How can a helical protein grip an exposed β-sheet where oily side chains lie beside polar and charged ones? It has to cover the first kind without stranding the second away from water or a hydrogen-bonding partner. This site on a bacterial glyoxalase poses that problem to an 81-residue minibinder. All structures and binding effects described here are computed predictions, and none is measured.

Target sequence: MKKLFQTSSLVSVLNVSDYTVALTWYSAWLGEPDETPMDGMAEWRIADNAWLQLDATAETVKPSAAIIGVNNLAACRTALLEAGIAVGEIQDWEVVLSCDLHDPDGNQISLAQIISQQ

Starting binder: SEEEKISPEDYERLARIFLAGLNAMRNKDVGFNVASLASQYGFSPEEFKEFFEALSERLSPDIQPVFDVVSDYVIRKMEKQ

Folding the sequences together gives this model.
Amino acid sequence: MKKLFQTSSLVSVLNVSDYTVALTWYSAWLGEPDETPMDGMAEWRIADNAWLQLDATAETVKPSAAIIGVNNLAACRTALLEAGIAVGEIQDWEVVLSCDLHDPDGNQISLAQIISQQ
Amino acid sequence: SEEEKISPEDYERLARIFLAGLNAMRNKDVGFNVASLASQYGFSPEEFKEFFEALSERLSPDIQPVFDVVSDYVIRKMEKQ
Repeated sequence: MKKLFQTSSLVSVLNVSDYTVALTWYSAWLGEPDETPMDGMAEWRIADNAWLQLDATAETVKPSAAIIGVNNLAACRTALLEAGIAVGEIQDWEVVLSCDLHDPDGNQISLAQIISQQ
Repeated sequence: SEEEKISPEDYERLARIFLAGLNAMRNKDVGFNVASLASQYGFSPEEFKEFFEALSERLSPDIQPVFDVVSDYVIRKMEKQ
């Protein structure tokens, strides 16, 4: 299937049940939100054309997931642990290293470092 | 030929598909559309299988079975699309 049009950005929406609890959890590693579009929403610009959005306004909270690329997973994991954030062990799949975070609502964030082909 | 290797771009795409597929298989309550991801990168089921098998053969014996299981999962999802 061919790409029919060019795209310029992405917003990954994570539905949460308790805005204050989720905001505290995400801010602990992402810092202050870059935008707060309305009550119950917060956004972080995680890369040039990529945003992560918390949305507490949705009626249904069904867990979802995001994969966020990082350049040094070991350093990121160390920083998370020093900030008191629970994070899984580094899983070495050779082509990619990954570790998982789970937010208070069960949304899964996988931090991933692609390993260069030798 | 084996010397016509997976491009760096396709290698990165296959790694992303692998992780997305693994996550979808392990966390059924967490939604991923891994078939759409593979198709958006332009893989046919046949191309994906061929590249993934070539990649899997270069991996350690401990990792190969996981790659093979995830590959089968992704292919099945692509064929249902």

Each step makes substitutions in the baseline, the best binder so far, which is replaced only when a variant comes out ahead.

## Step 1: Positions 15, 16 and 30

Q: What follows from changing alanine 15 to isoleucine, arginine 16 to tyrosine and valine 30 to asparagine?

A: The calculation favors the trio, which becomes the baseline. On helix 1, Ile15 keeps alanine's contacts with target Val95 and Ile114 and adds Val96. Tyr16 rests against target Ile67 and Ile114, where arginine only grazed the latter. Better coverage of this oily patch plausibly outweighs the losses, including loop residue 30's contact with target Ser64 and Ala65.

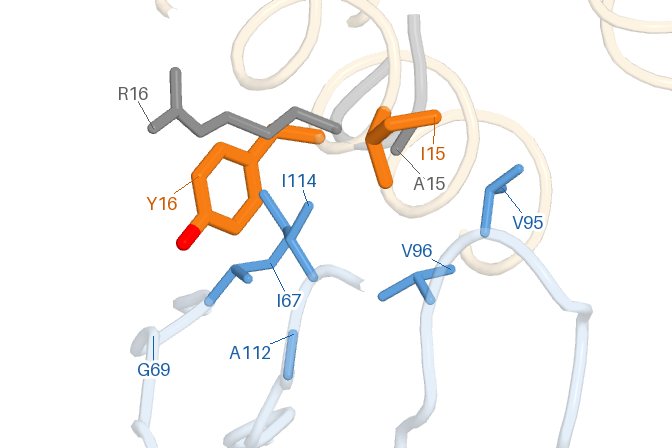
Alanine 15 to isoleucine and arginine 16 to tyrosine, old side chains gray and new orange, with target residues including Ile67, Val96 and Ile114 in blue. Throughout, dashed lines are the polar contacts of just the one model drawn; a bond that most other predictions lack is treated as absent in the text.

## Step 2: Position 3

Q: Does changing glutamate 3 to leucine matter?

A: The prediction is essentially unchanged, so the baseline stays. Neither side chain settles against the target, although binder Tyr11 loses its hydrogen bond to the backbone of target Ile115.

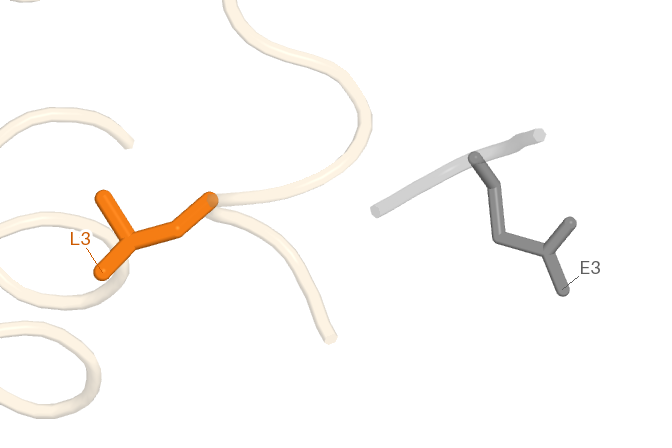
Glutamate 3 to leucine, with the old binder overlaid on the new pose.

## Step 3: Positions 23 and 32

Q: What about asparagine 23 to glutamine with phenylalanine 32 to tryptophan?

A: The pair comes out about level and is not kept. Gln23, another amide, preserves the hydrogen bond to target Ser110. Trp32 gives up phenylalanine's packing against target Ala65 and Ile67, with no evident net cost.

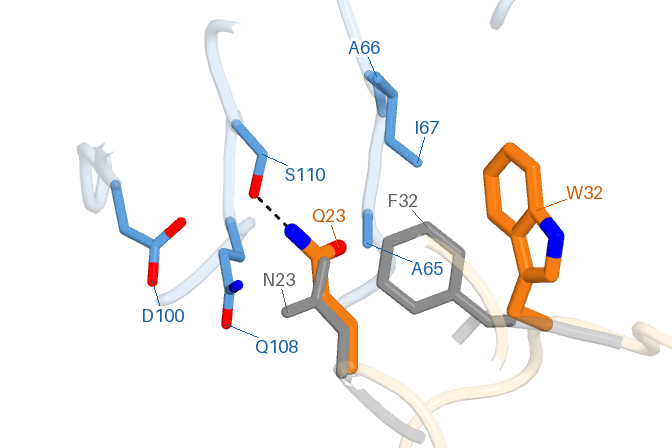
Asparagine 23 to glutamine and phenylalanine 32 to tryptophan, near target Ala65, Ile67 and Ser110.

## Step 4: Positions 33 and 40

Q: How do asparagine 33 to leucine and glutamine 40 to glutamate fare on helix 2?

A: They come out ahead in the prediction and are carried forward. Neither original residue has a steady target contact. Leu33 has none either, and Glu40 only brushes target Lys3. Charge attraction may help, but the contacts leave the gain largely unexplained.

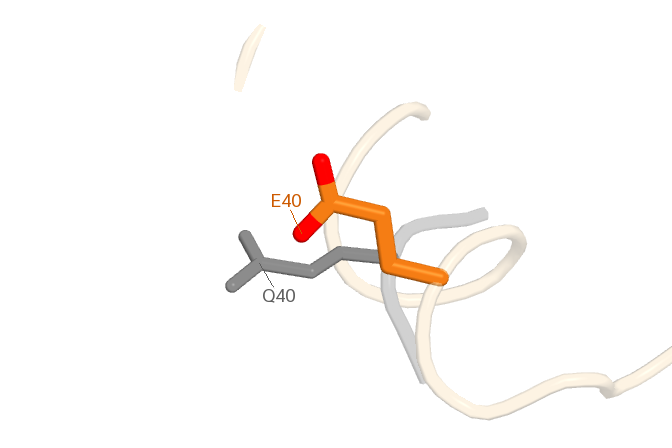
Glutamine 40 to glutamate, with no target residue near enough to draw.

## Step 5: Positions 11 and 42

Q: What happens on changing tyrosine 11 to phenylalanine and glycine 42 to aspartate?

A: The calculation disfavors the pair. Phe11 still lies against target Ile114 and Gln117 and adds Val95, but lacks the hydroxyl that bonded to the backbone of target Ile115. Asp42 gains a hydrogen bond to the backbone of target Lys2. The cost could lie in the missing hydroxyl or in replacing a flexible loop glycine.

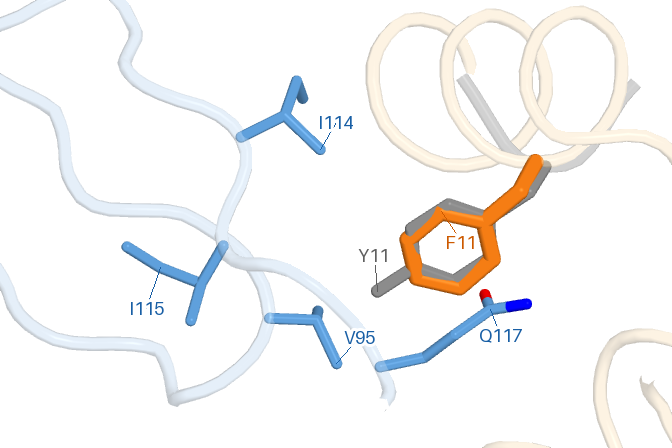
Tyrosine 11 to phenylalanine, beside target Val95, Ile114, Ile115 and Gln117.

## Step 6: Position 70

Q: What does changing valine 70 to alanine do?

A: It puts the design behind in the prediction. Neither residue holds a target contact, so the smaller side chain may instead weaken helix 4's packing within the binder.

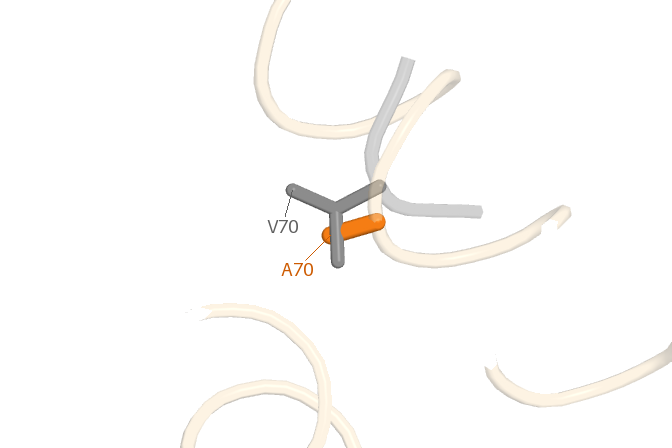
Valine 70 to alanine, with no target residue in drawing range.

## Step 7: Positions 2, 3 and 28

Q: How about glutamate 2 to arginine, glutamate 3 to leucine and lysine 28 to proline?

A: This set is disfavored by the calculation. None of these loop positions engages the target before or after, apart from Leu3 grazing target Gln117. Binder Tyr11 loses its hydrogen bond, but that also happens without penalty in step 2, so the cause is unclear.

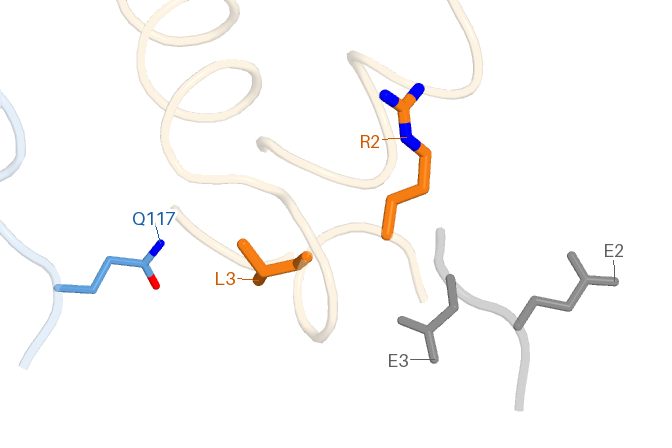
Glutamate 3 to leucine and glutamate 2 to arginine near target Gln117, with the old binder overlaid on the new pose.

## Step 8: Positions 11, 16, 55 and 67

Q: What comes of tyrosine 11 to lysine, tyrosine 16 to arginine, leucine 55 to tyrosine and phenylalanine 67 to leucine?

A: The variant falls far behind in the prediction and cannot be placed reliably on the target. Both original tyrosines lie against target Ile114, and Tyr16 also covers target Ile67. Positive charges probably suit that oily surface poorly, though no substitution is isolated.

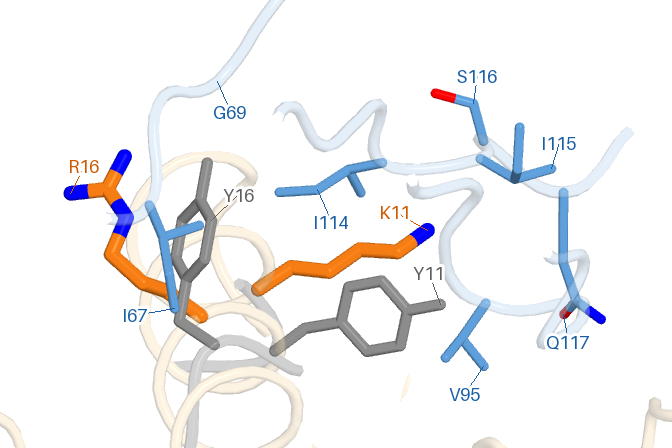
Tyrosine 11 to lysine and tyrosine 16 to arginine, with target Ile67, Val95 and Ile114.

## Step 9: Positions 12 and 19

Q: Where do glutamate 12 to tyrosine and leucine 19 to proline leave the design?

A: Far behind in the prediction, with no trustworthy bound arrangement. In the baseline, Glu12 meets target Ile114 and Leu19 meets target Ile67 and Val96. Proline lacks the backbone NH needed for helical hydrogen bonding, so distortion of helix 1 is a likely cause.

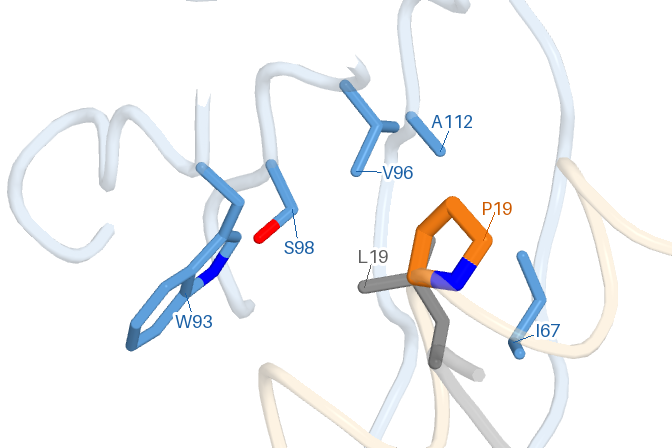
Leucine 19 to proline, overlaid on the earlier pose near target Ile67, Val96 and Ser98.

## Step 10: Positions 13, 36, 63 and 77

Q: What results from arginine 13 to alanine, serine 36 to glutamate, isoleucine 63 to leucine and lysine 77 to valine?

A: The combination is favored by the calculation and becomes the baseline. Leu63 lies against target Trp93 and Glu94 as isoleucine did, and the other three positions still lack steady contacts. Elsewhere, binder Leu33 now reaches target Ile67 and binder Phe67 reaches target Trp93, suggesting a subtly better fit.

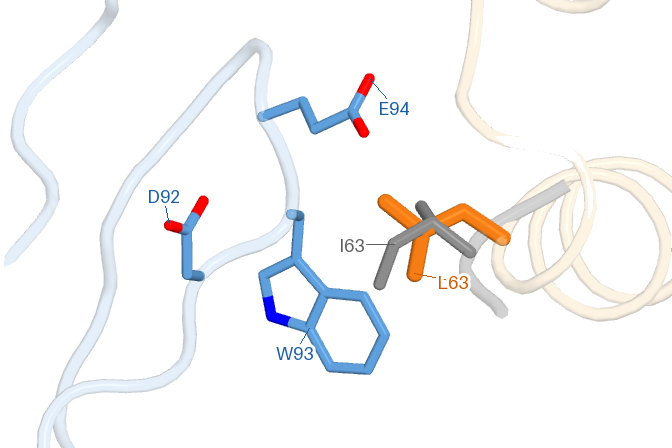
Isoleucine 63 to leucine, beside target Asp92, Trp93 and Glu94.

## Step 11: Positions 19, 43 and 67

Q: How do leucine 19 to proline, phenylalanine 43 to methionine and phenylalanine 67 to alanine fare?

A: The calculation strongly disfavors them and finds no dependable pose. Proline again interrupts helix 1, where leucine met target Ile67 and Ser98. Ala67 also removes a ring that covered target Trp93 and Val95, so the blame may be shared.

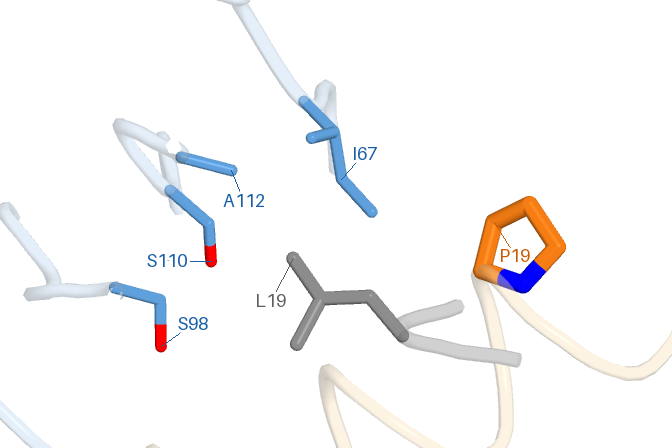
Leucine 19 to proline, with target Ile67, Ser98, Ser110 and Ala112.

## Step 12: Positions 10 and 63

Q: What about aspartate 10 to glutamate and leucine 63 to phenylalanine?

A: The prediction is roughly a tie, and the baseline stands. Glu10 skims target Met1, while Phe63 adds target Asp92 to leucine's contacts with Trp93 and Glu94. A wider footprint need not improve predicted binding.

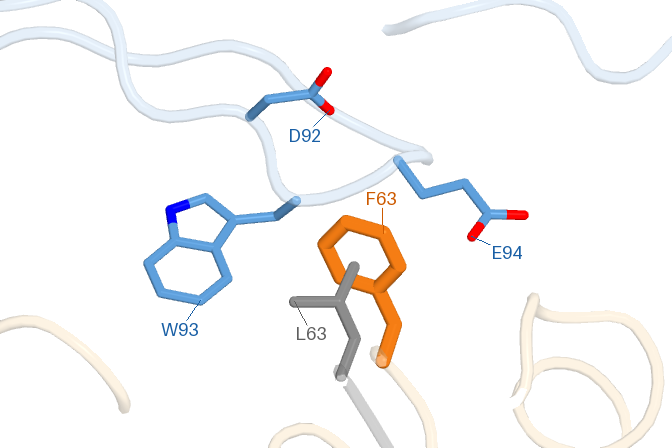
Leucine 63 to phenylalanine, beside target Asp92, Trp93 and Glu94.

## Step 13: Positions 5, 20 and 47

Q: What follows from lysine 5 to phenylalanine, alanine 20 to isoleucine and glutamate 47 to leucine?

A: The design comes out far behind in the prediction. Position 5 loses a light touch on target Gln117, as does position 47 on target Met1 and Lys2. Ile20, like alanine, only grazes target Ile67. Binder Leu19 and Leu33 slip off target Ser98 and Ile67 respectively, perhaps because added bulk shifts the helices.

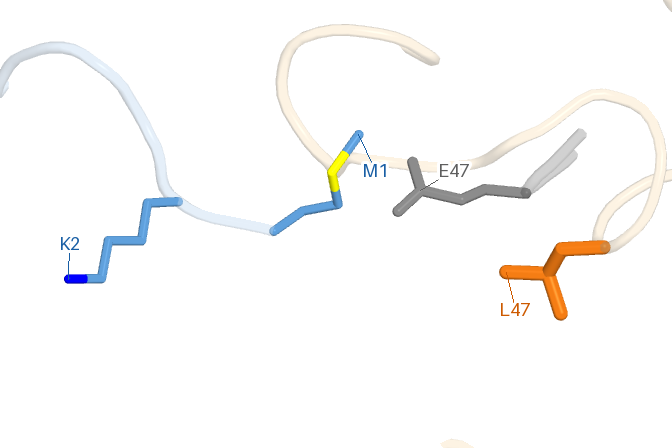
Glutamate 47 to leucine, near target Met1 and Lys2.

## Step 14: Positions 6 and 10

Q: What is the effect of isoleucine 6 to serine and aspartate 10 to methionine?

A: The calculation has no real preference, so neither is kept. Position 6 loses a faint contact with target Gln117, and position 10 stays unengaged. Other shifts may cancel: binder Leu59 gains target Val95 and Gln117, while binder Tyr11, Leu63 and Phe67 give up some packing.

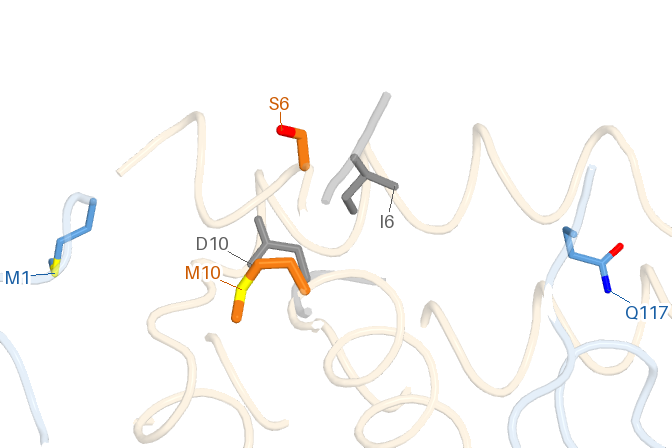
Isoleucine 6 to serine and aspartate 10 to methionine, near target Met1 and Gln117.

## Step 15: Positions 11, 12, 15 and 67

Q: How about tyrosine 11 to glutamine, glutamate 12 to tryptophan, isoleucine 15 to valine and phenylalanine 67 to methionine?

A: They are heavily disfavored by the calculation. Trp12 and Val15 keep their predecessors' partners. Gln11, however, loses target Ile114, Ile115 and Gln117, and Met67 loses target Trp93 and Val95, making the two missing rings the likelier explanation.

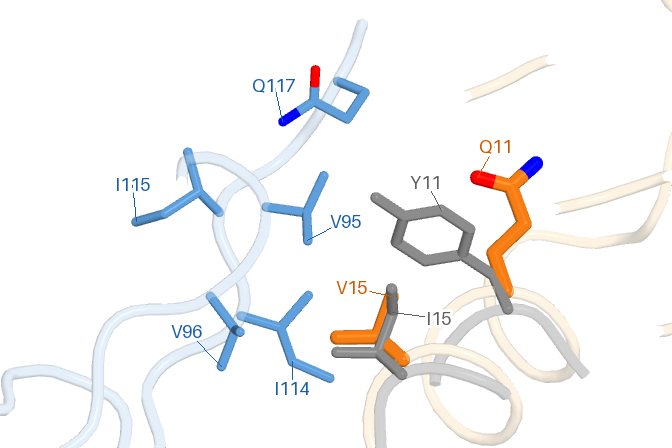
Isoleucine 15 to valine and tyrosine 11 to glutamine, with target Val95, Val96, Ile114 and Ile115.

## Step 16: Position 3

Q: What does glutamate 3 to leucine do on the present baseline?

A: This time it comes out ahead in the prediction and is kept. Neither residue has a lasting target contact, so the interface offers no explanation. Compared with step 2, the result suggests that a substitution's effect can depend on the surrounding sequence.

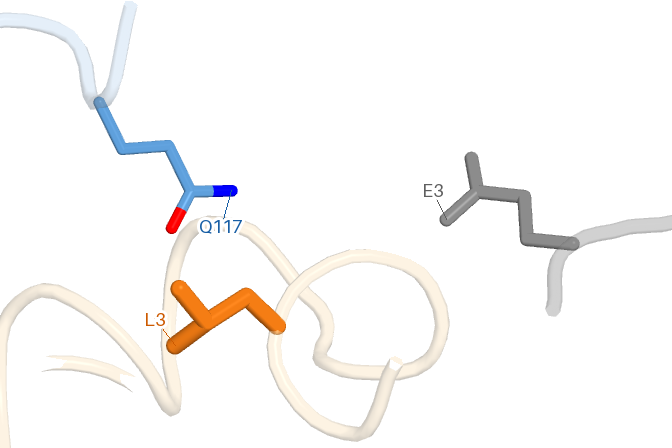
Glutamate 3 to leucine near target Gln117, with the old binder overlaid on the new pose.

## Step 17: Positions 3 and 26

Q: What happens with leucine 3 to arginine and arginine 26 to valine?

A: The calculation disfavors them by a wide margin. Arg26 hydrogen-bonds to target Gln91 and forms a salt bridge with target Asp100, and short, nonpolar valine can do neither. That loss is the likeliest cause, although position 3, still without contacts, may contribute.

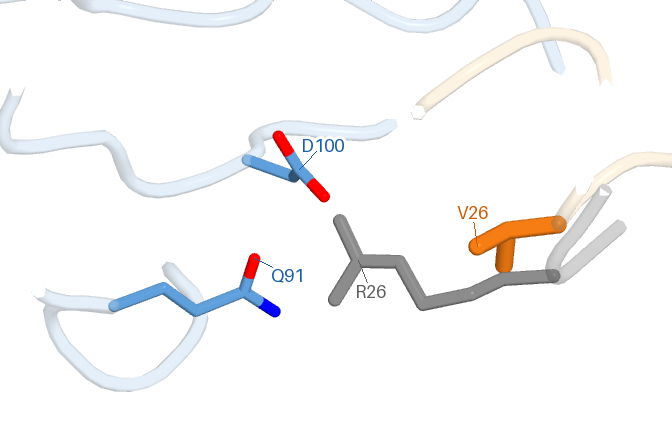
Arginine 26 to valine, with target Gln91 and Asp100.

## Step 18: Positions 3, 16, 19 and 33

Q: What comes of leucine 3 to glutamine, tyrosine 16 to phenylalanine, leucine 19 to phenylalanine and leucine 33 to lysine?

A: The prediction places this variant far behind. Position 3 stays unengaged, Phe16 loses target Ala112, and Phe19 spreads onto target Ser110 and Ala112. Lys33 trades packing against target Ala65 and Ile67 for a hydrogen bond to the Ala65 backbone. Binder Asn27 and Phe32 also lose contacts, possibly through crowding at 19 or the charge at 33.

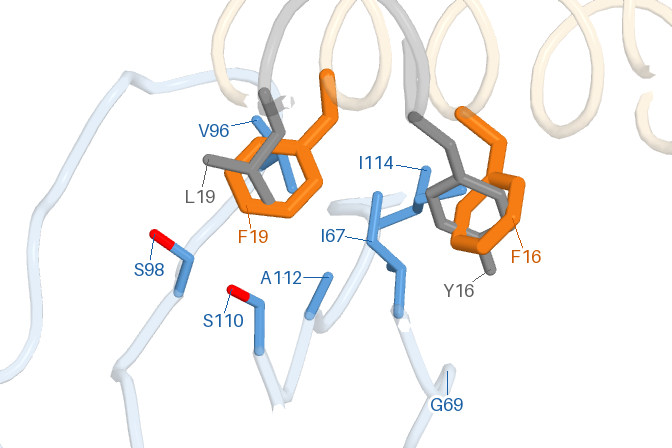
Leucine 19 to phenylalanine and tyrosine 16 to phenylalanine, with target Ile67, Ser110, Ala112 and Ile114.

## Step 19: Positions 52 and 66

Q: How do phenylalanine 52 to methionine and valine 66 to isoleucine fare?

A: The calculation favors the pair, and both are kept. Ile66 sits against target Trp93, which the shorter valine only brushed. Fuller coverage of that ring may explain the gain, though position 52, with no steady target contact either way, could act within the binder.

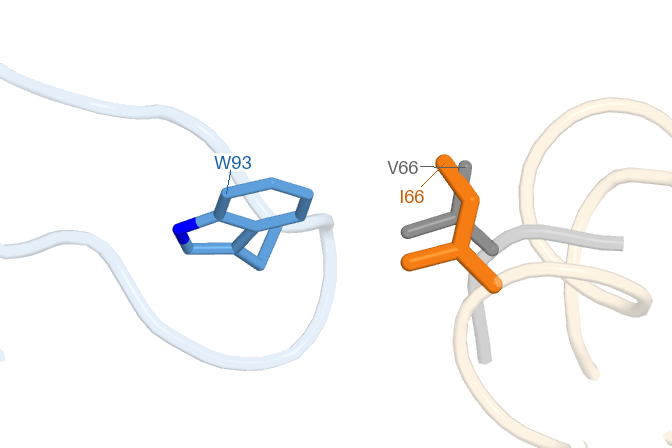
Valine 66 to isoleucine, beside target Trp93.

## What the target wants

Step 19 gives the best design overall, far ahead of the start in the prediction and with a confidently modelled interface.

Final binder: SELEKISPEDYEALIYIFLAGLNAMRNKDNGFLVAELASEYGFSPEEFKEFMEALSERLSPDLQPIFDVVSDYVIRVMEKQ

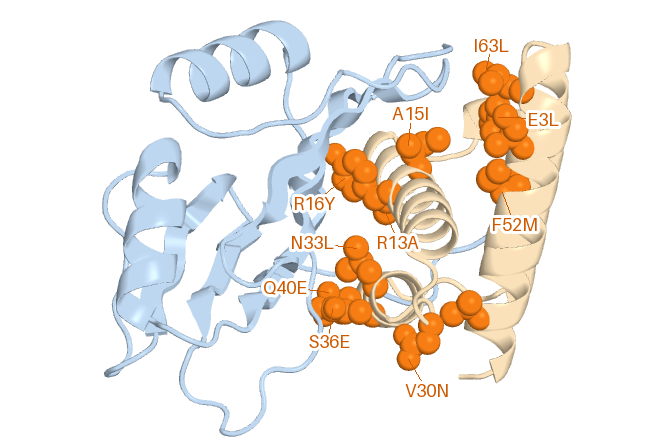
The final complex, with the target pale blue, the binder pale orange and side chains that differ from the start as orange spheres.

The predictions favor a helix 1 that lays Ile15, Tyr16 and Leu19 across the hydrophobic patch of target Ile67, Val95, Val96 and Ile114. Variants replacing binder Tyr11 all fall behind, although in the final model it keeps only its packing against target Ile114. Farther along the helix, polar groups meet polar partners: Asn23 bonds to target Ser110, Asn27 to target Gln108, and Arg26 to target Gln91 and Asp100.

On either side, the favored designs supply nonpolar side chains. Binder Phe32 and Leu33 cover the region around target Ala65, while binder Leu63, Ile66 and Phe67 gather around target Trp93, with binder Ser60 hydrogen-bonding to target Glu94.

The calculation disfavors variants with proline in helix 1, positive charge at binder positions 11, 16 or 33, or loss of Arg26 or the Phe67 ring, though these lessons come from grouped substitutions. Trimming Val70 is disfavored on its own, so residues outside the interface also deserve care.